A tryptophan on a loop, directly beside a second tryptophan, is the landmark of this site on a 2'-5' RNA ligase family protein from Sciscionella.

Target sequence: MRLFSAVFPDETAARHLEHAVRGLPERVTQRPRWHITLCFHGEEEPGPMAERLRARLTGMPAPRLRLAGSGRFGAVYFAAVDEAEPGVLRELALACGAGWWFHPHLTLSRAVPGDPLAGYSGPWFTAPEAALVASEGGRYTVLRRFPLCAK

The starting design is a helical minibinder of 71 residues: GEEEEEKSEASLEEEIYKKIKKISEILLEAKKAKGLSFDELKELFKKSFSDFYKAASEKVINEIIRNVMKQ

Predicted structure:
């Protein structure tokens, strides 16, 4: 299975972003697919991967985040991510297997002209869990959830 | 292009992660070998990865270089 680990915006943050993007062109990623990737695992067996993540993530703090600003990786337009506690999200990604080049983002669309979300500022939220997600034919399935420690 | 629309979002994310990894490793190697500053790394990024540099926001470019500088 093609696997990745992620955190998700909460209901309030997702609704706030959904309102902000409603005027954007077609092919904006729909709200149910919104996520912040921690690590792309590639083709892996889900059972062993889930057990590895459980072992590595147990006891780690839940990050406090907001979606704020925008950016691009090539054709990919994204909402940028601010951390309330610098490094908490990065350490979570590293524990999942990310490299030091980790750059958090929430993908919105491809080929969006300009910067329509310049200056966007969403509400702060806590990501209370990480998830192991399977990607198959553009469909995302949460296979396992890993609770994080709220402060 | 139009062929990129047929790729899943997760496949495109994987390609972007691989490209950022490659860029970051090359910049780090150059920083270590030549003692390059932030601005010199930015020029190297612009010259060596011009297509990515032109398509990425300045905020993203600077964040990638900052991660290299912290190593």
């Amino acid at each position: 299975m093609r696997l990745f680990s992620a955190v998700f915006p909460d209901e309030t943050a997702a609704r706030h972003l959904e309102h902000a993007v409603r005027g954007l062109p077609e092919r904006v990623t729909q709200r149910p697919r919104w996520h912040i990737t921690l690590c792309f695992h590639g083709e892996e067996e889900p059972g062993p991967m889930a057990e590895r993540l459980r072992a590595r993530l147990t006891g780690m703090p839940a990050p406090r985040l907001r979606l704020a600003g925008s950016g691009r990786f090539g054709a990919v337009y994204f909402a940028a991510v601010d951390e309330a506690e610098p490094g908490v999200l990065r350490e979570l990604a590293l524990a999942c297997g990310a490299g030091w080049w980790f750059h958090p983002h929430l993908t919105l669309s491809r080929a969006v002209p300009g910067d329509p979300l310049a200056g966007y500022s969403g509400p702060w939220f806590t990501a209370p869990e990480a998830a192991l997600v399977a990607s198959e034919g553009g469909r995302y399935t949460v296979l396992r959830r890993f609770p994080l420690c709220a402060k | 292009g139009e062929e990129e629309e047929e790729k899943s979002e997760a496949s495109l994310e994987e390609e972007i992660y691989k490209k950022i990894k490659k860029i970051s490793e090359i910049l780090l190697e150059a920083k270590k070998a030549k003692g390059l500053s932030f601005d010199e790394l930015k020029e190297l990024f612009k010259k060596s990865f011009s297509d990515f540099y032109k398509a990425a926001s300045e905020k993203v470019i600077n964040e990638i270089i900052r991660n290299v500088m912290k190593q």

That tryptophan is target W100. The binder's first and fourth helices both meet it, and both also cover target F73. Every structure and binding change here is computed from modelled interfaces, not measured. Each round applies swaps to the best design so far, the incumbent, and they carry forward only if predicted binding improves.

## Round 1

A10I and A55V enlarge two alanines: A10→I + A55→V. A10 grazes target F40 and Y140, while A55 rests on target G74. Predicted binding is essentially unchanged. I10 packs against target F4, F40 and Y140, but binder E13 and Y17 lose hydrogen bonds, perhaps cancelling the gain.

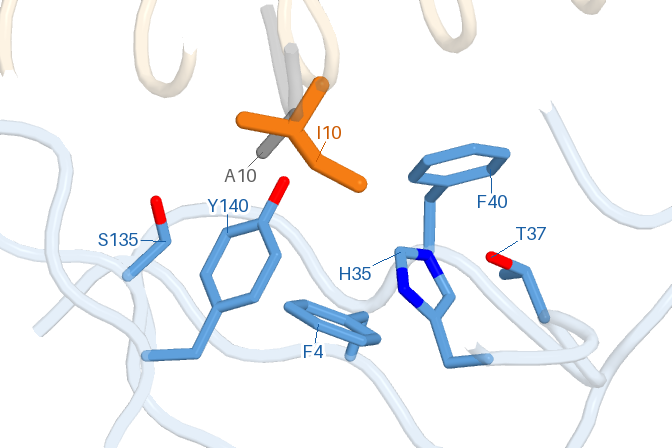
A10→I is shown near target F4, F40 and Y140, with the old side chain gray, the new one orange and target residues blue. Here and below, any dashes link polar atoms that lie close in one sampled model; some don't hold up in repeat predictions, and the text doesn't count them.

## Round 2

In E4→L + E9→K + Q71→I, E4 has no steady partner, E9 forms a salt bridge with target R33, and Q71 touches target W100. Predicted binding stays about level. K9 puts like charges together, possibly offset by its new packing against target T107.

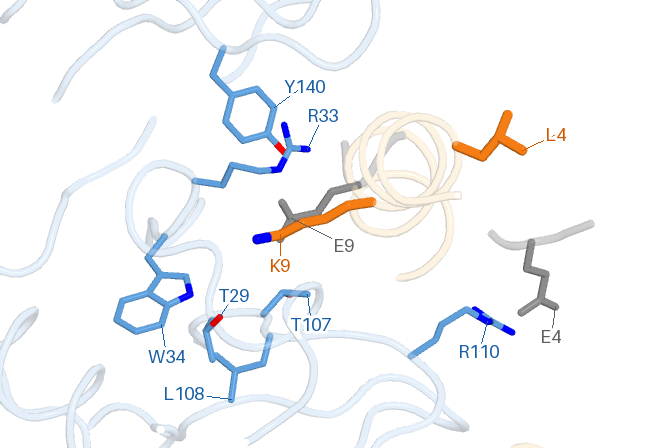
E9→K + E4→L appears with target T29, R33 and T107.

## Round 3

V60→A + N62→D trims a valine lying against target F73 and F78 and changes an asparagine outside the interface. There is no real change in predicted binding. A60 keeps only F73, but new backbone hydrogen bonds from binder A55 and S57 may compensate.

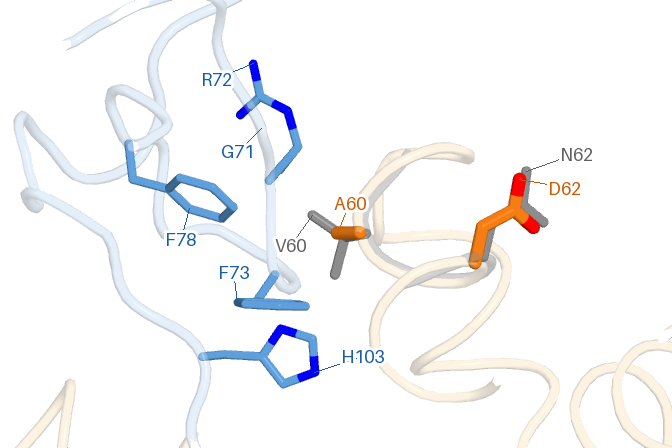
V60→A + N62→D is drawn with target F73 and F78.

## Round 4

E14→V + V60→Q revisits that valine and replaces a glutamate that pairs with target R2 and touches target F40. Predicted binding is improved, making this the incumbent. V14 keeps the F40 contact, while Q60 hydrogen-bonds to the backbone of target S70. Either a nonpolar neighbor for the ring or the longer, polar reach of glutamine could be responsible.

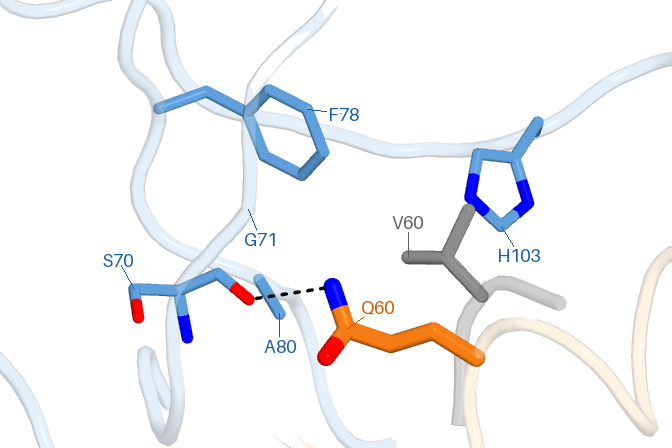
V60→Q is shown near target S70, F78 and A80, with the old binder overlaid on the new pose.

## Round 5

Next comes K21→M + E63→R. K21 lies against target W101, and E63 sits near the like-charged target E83. Predicted binding is reduced. M21 keeps its partner and R63 gains a salt bridge to E83, so the local contacts don't explain it. Binder Y53 losing its packing on target F78 and H103 may matter.

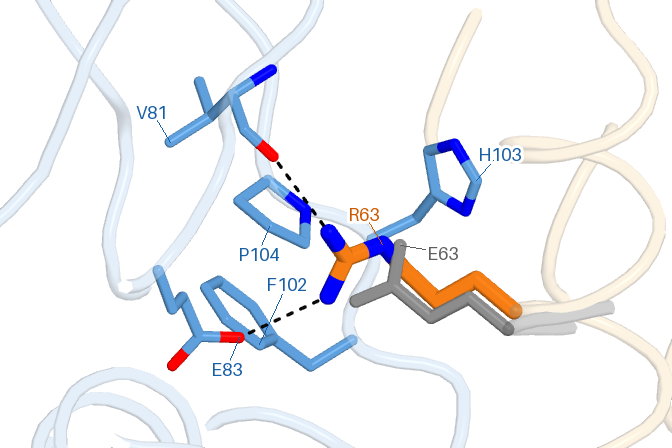
E63→R appears beside target V81, E83 and H103.

## Round 6

E9→V + I64→T removes E9's polar links to target T29, R33 and Y140, and alters an isoleucine resting on target H103. Predicted binding drops. The pose shifts, T64 hydrogen-bonds to H103, and binder Y17 loses contacts. A polar group may be a poor substitute for nonpolar bulk at 64.

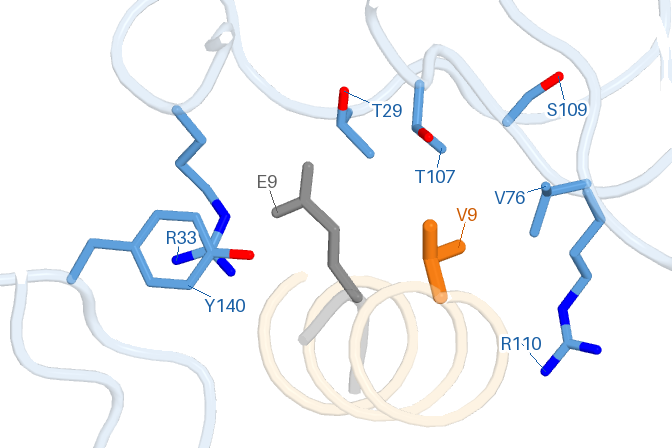
E9→V is drawn among target T29, R33 and Y140.

## Round 7

Before E25→N + K54→E, E25 only brushes the target tryptophans, and K54 shares a backbone hydrogen bond with target R72. The pair reduces predicted binding. E54 has no steady contact and the pose moves. Since glutamate could make the same backbone bond, the effect is probably indirect.

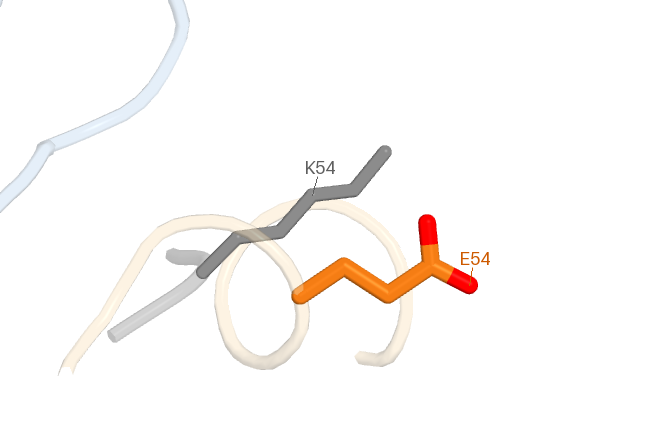
K54→E is shown with the old binder overlaid on the new pose and no target residue near enough to draw.

## Round 8

K21→L + Y53→V changes the lysine on target W101 and a tyrosine that nestles against target F73, F78 and H103, hydrogen-bonding to the last. Predicted binding is sharply reduced. L21 still reaches W101, but V53 loses touch with the target, making the missing ring and hydroxyl the likelier cause.

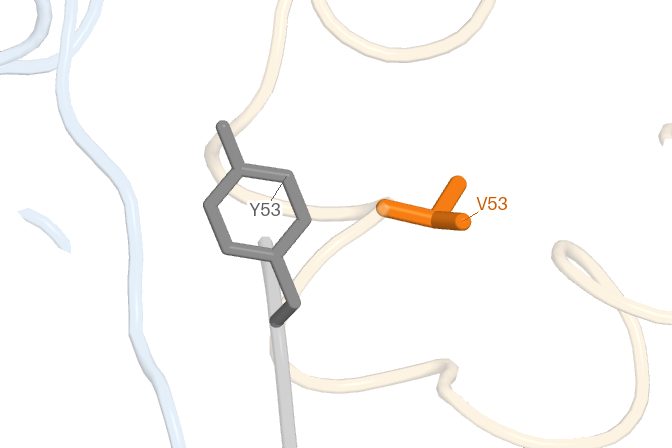
Y53→V appears with the old binder superposed on the new pose and no target residue in drawing range.

## Round 9

I20→L + I64→F + V68→T reworks a nonpolar patch: I20 touches target F73, W101 and H103, I64 touches H103, and V68 touches target W100. Predicted binding falls steeply. L20 loses W101, F64 only skims the target, and T68 keeps W100. Shape seems to matter here as well as hydrophobicity, though no swap is isolated.

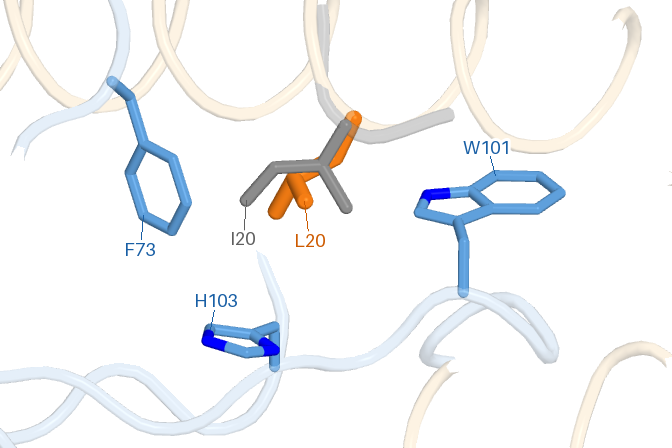
I20→L is shown against target F73, W101 and H103.

## Round 10

E9→V + A56→T again removes E9's polar network, now alongside an alanine whose backbone bonds to target S70. Predicted binding improves, and both swaps are kept. In a shifted pose, T56 meets target F73 and hydrogen-bonds to the backbone of target G74, while binder E2 picks up target R27 and Q30. The contrast with round 6 suggests that the accompanying swap makes the difference.

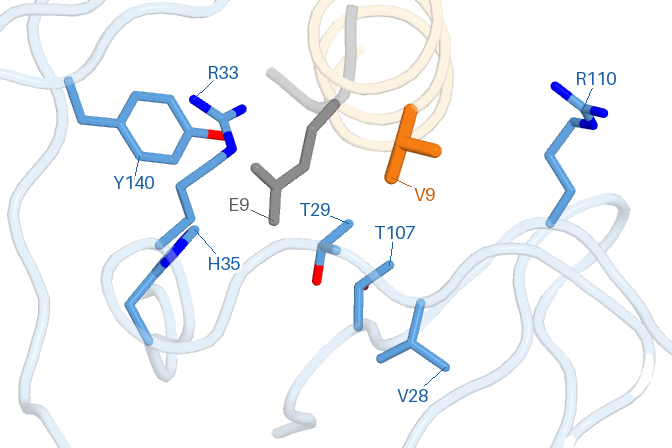
E9→V appears with target T29, R33 and R110.

## Round 11

E2→K + K7→N replaces the glutamate on target R27 and Q30 and a lysine touching target G137. Predicted binding is about the same. Neither new residue holds a contact, so these interactions near the binder's end probably contribute little.

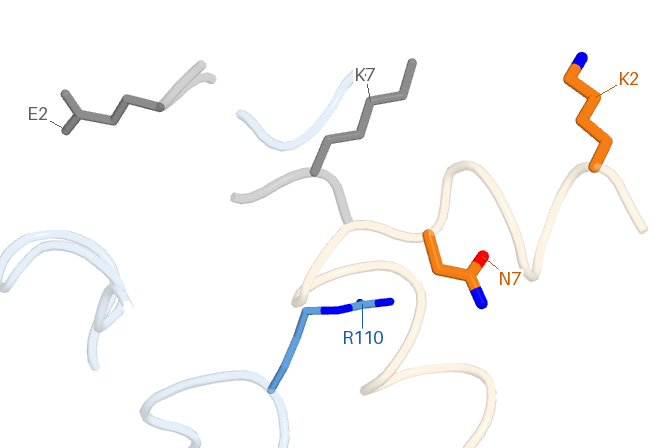
E2→K + K7→N is drawn with target R110, the old binder overlaid on the new pose.

## Round 12

For I20→N + Q60→Y + Q71→W, the existing target partners are F73 and W101 for I20, F73 and F78 for Q60, and W100 for Q71. The result is reduced predicted binding. Those contacts survive, and N20 adds a hydrogen bond to the W101 backbone. Stripping water from an amide between aromatic rings may cost more than that bond repays.

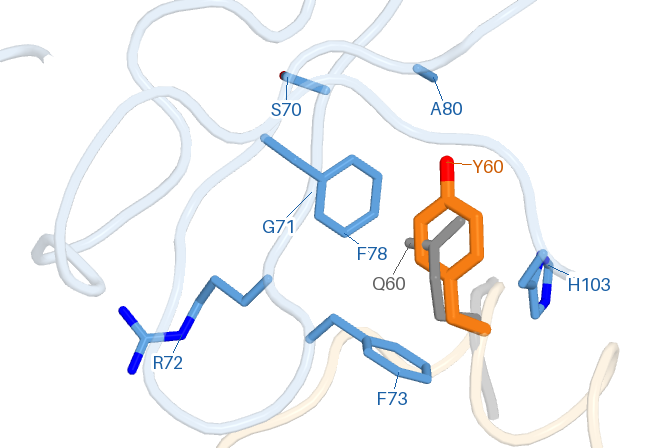
Q60→Y is shown near target F73, F78 and H103.

## Round 13

Y17→H + E63→S + N67→L follows. Y17 leans on target F40, E63 grazes target H103, and N67 touches target W100 while hydrogen-bonding to H103. Improved predicted binding makes this the incumbent. H17 keeps F40, S63 now bonds to H103, and L67 spreads across target R90, W100, W101 and H103. Plausibly, serine takes over the polar job while leucine better suits the rings.

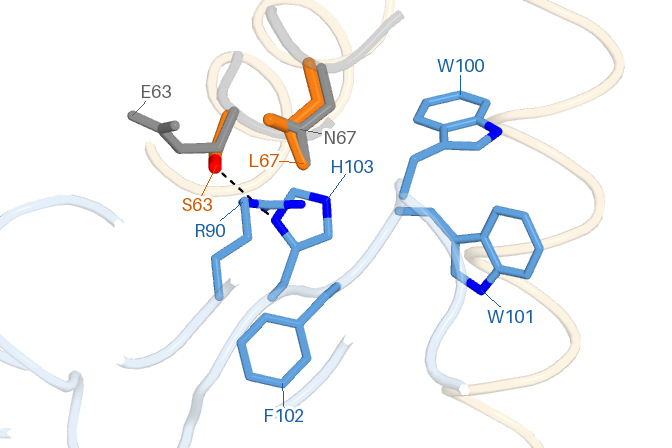
N67→L + E63→S appears with target R90, W100, W101 and H103.

## Round 14

H17→Q + K21→F changes residues resting on target F40 and W101, respectively. Predicted binding hardly moves. Q17 leaves F40 and F21 stays on W101, suggesting some tolerance at both positions, unless the effects cancel.

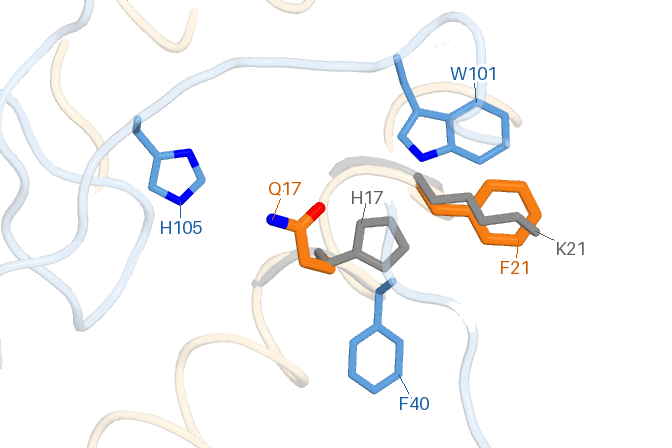
H17→Q + K21→F is drawn with target F40, W101 and H105.

## Round 15

In V14→W + E25→N + L67→F, V14 starts on target F40, E25 at the edge of the tryptophans, and L67 across them. Predicted binding is effectively unchanged. W14 reaches further, including target F4, but F67 loses target R90 and binder I64 loses target F73. Extra bulk seems merely to trade contacts.

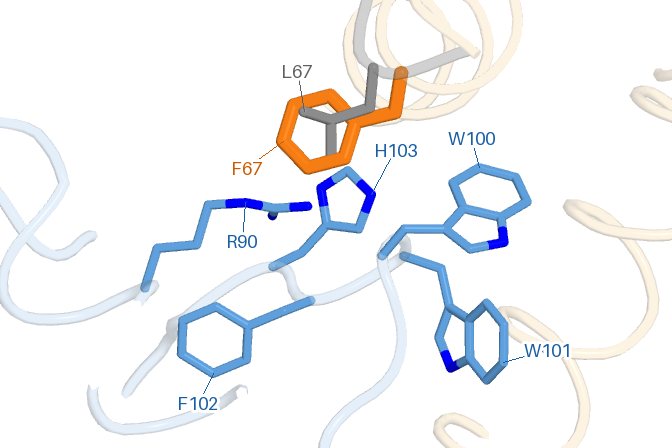
L67→F is shown beside target R90, W100 and W101.

## Round 16

S24→I + Q60→E + L67→P alters S24 and L67, both on the target tryptophans, and Q60, on target F73 and F78. Predicted binding is greatly reduced. The pose shifts and P67 retains only target W100. Proline probably disrupts the fourth helix, though a charge at 60 among aromatic rings could also hurt.

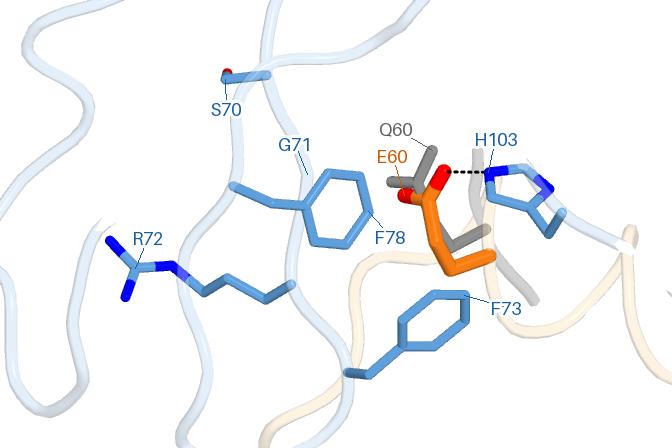
Q60→E appears among target F73, F78 and H103.

## Round 17

With V9→T + H17→V + I64→H, the outgoing residues touch target T29, target F40, and target F73 and H103, respectively. A large reduction in predicted binding follows. T9 leaves T29, V17 keeps F40, and H64 hydrogen-bonds to H103 but loses F73. As in round 6, that bond may not replace isoleucine's fit.

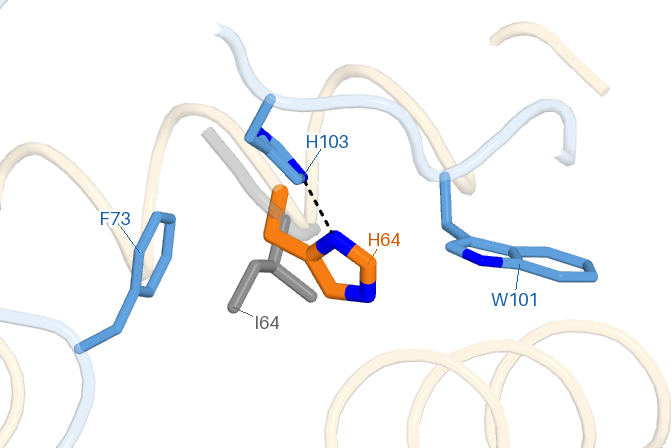
I64→H is drawn with target F73, W101 and H103.

## Round 18

E3→L + Q71→M replaces a glutamate paired with target R139 and the glutamine on target W100. Predicted binding remains much the same. M71 keeps W100 and L3 loses the salt bridge, which therefore looks dispensable.

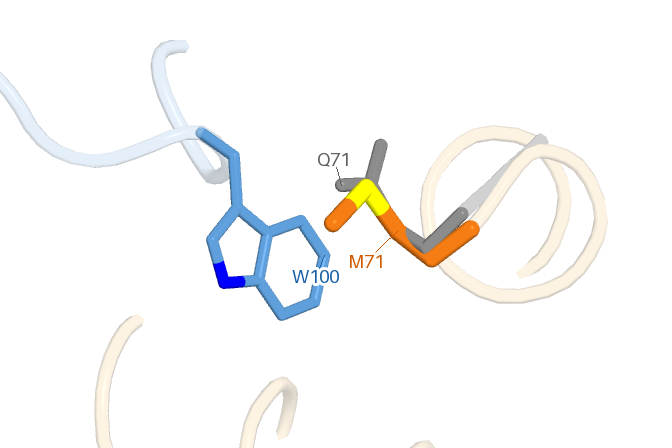
Q71→M is shown next to target W100.

## What the predictions favor

The best design comes from round 13 and carries E9→V + E14→V + Y17→H + A56→T + V60→Q + E63→S + N67→L. Its modelled interface is confident, and predicted binding is greatly improved over the start.

Final sequence: GEEEEEKSVASLEVEIHKKIKKISEILLEAKKAKGLSFDELKELFKKSFSDFYKATSEKQINSIIRLVMKQ

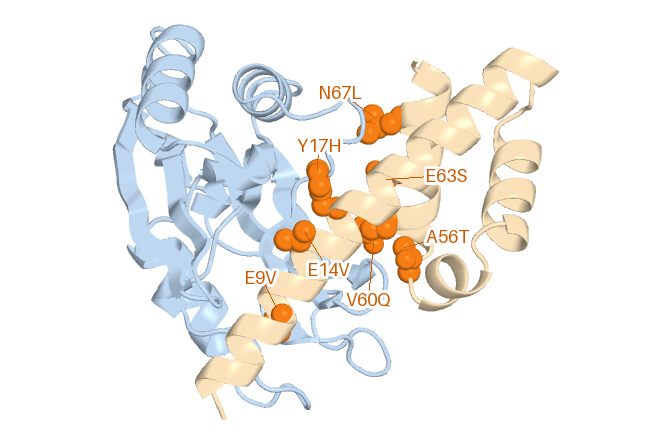
The final complex shows the target in pale blue and the binder in pale orange, with side chains that differ from the start as orange spheres.

Swaps always come in groups here, so preferences at single positions are inferences. The predictions favor aliphatic side chains on the target's aromatic patch: binder I16, I20 and I64 around target F73, and binder L28, L67 and V68 on target W100. Binder V14 similarly covers target F40. Beside that core they favor neutral polar residues, with binder T56 bonding to the target G74 backbone, binder Q60 lying on target F73 and F78, and binder S63 bonding to target H103.

Salt bridges near the binder's N-terminus appear optional, and extra bulk at binder 10 or 14 brings no evident gain. The predictions argue against replacing binder I20 or I64, shrinking binder Y53, or putting proline into the helix that meets the tryptophans.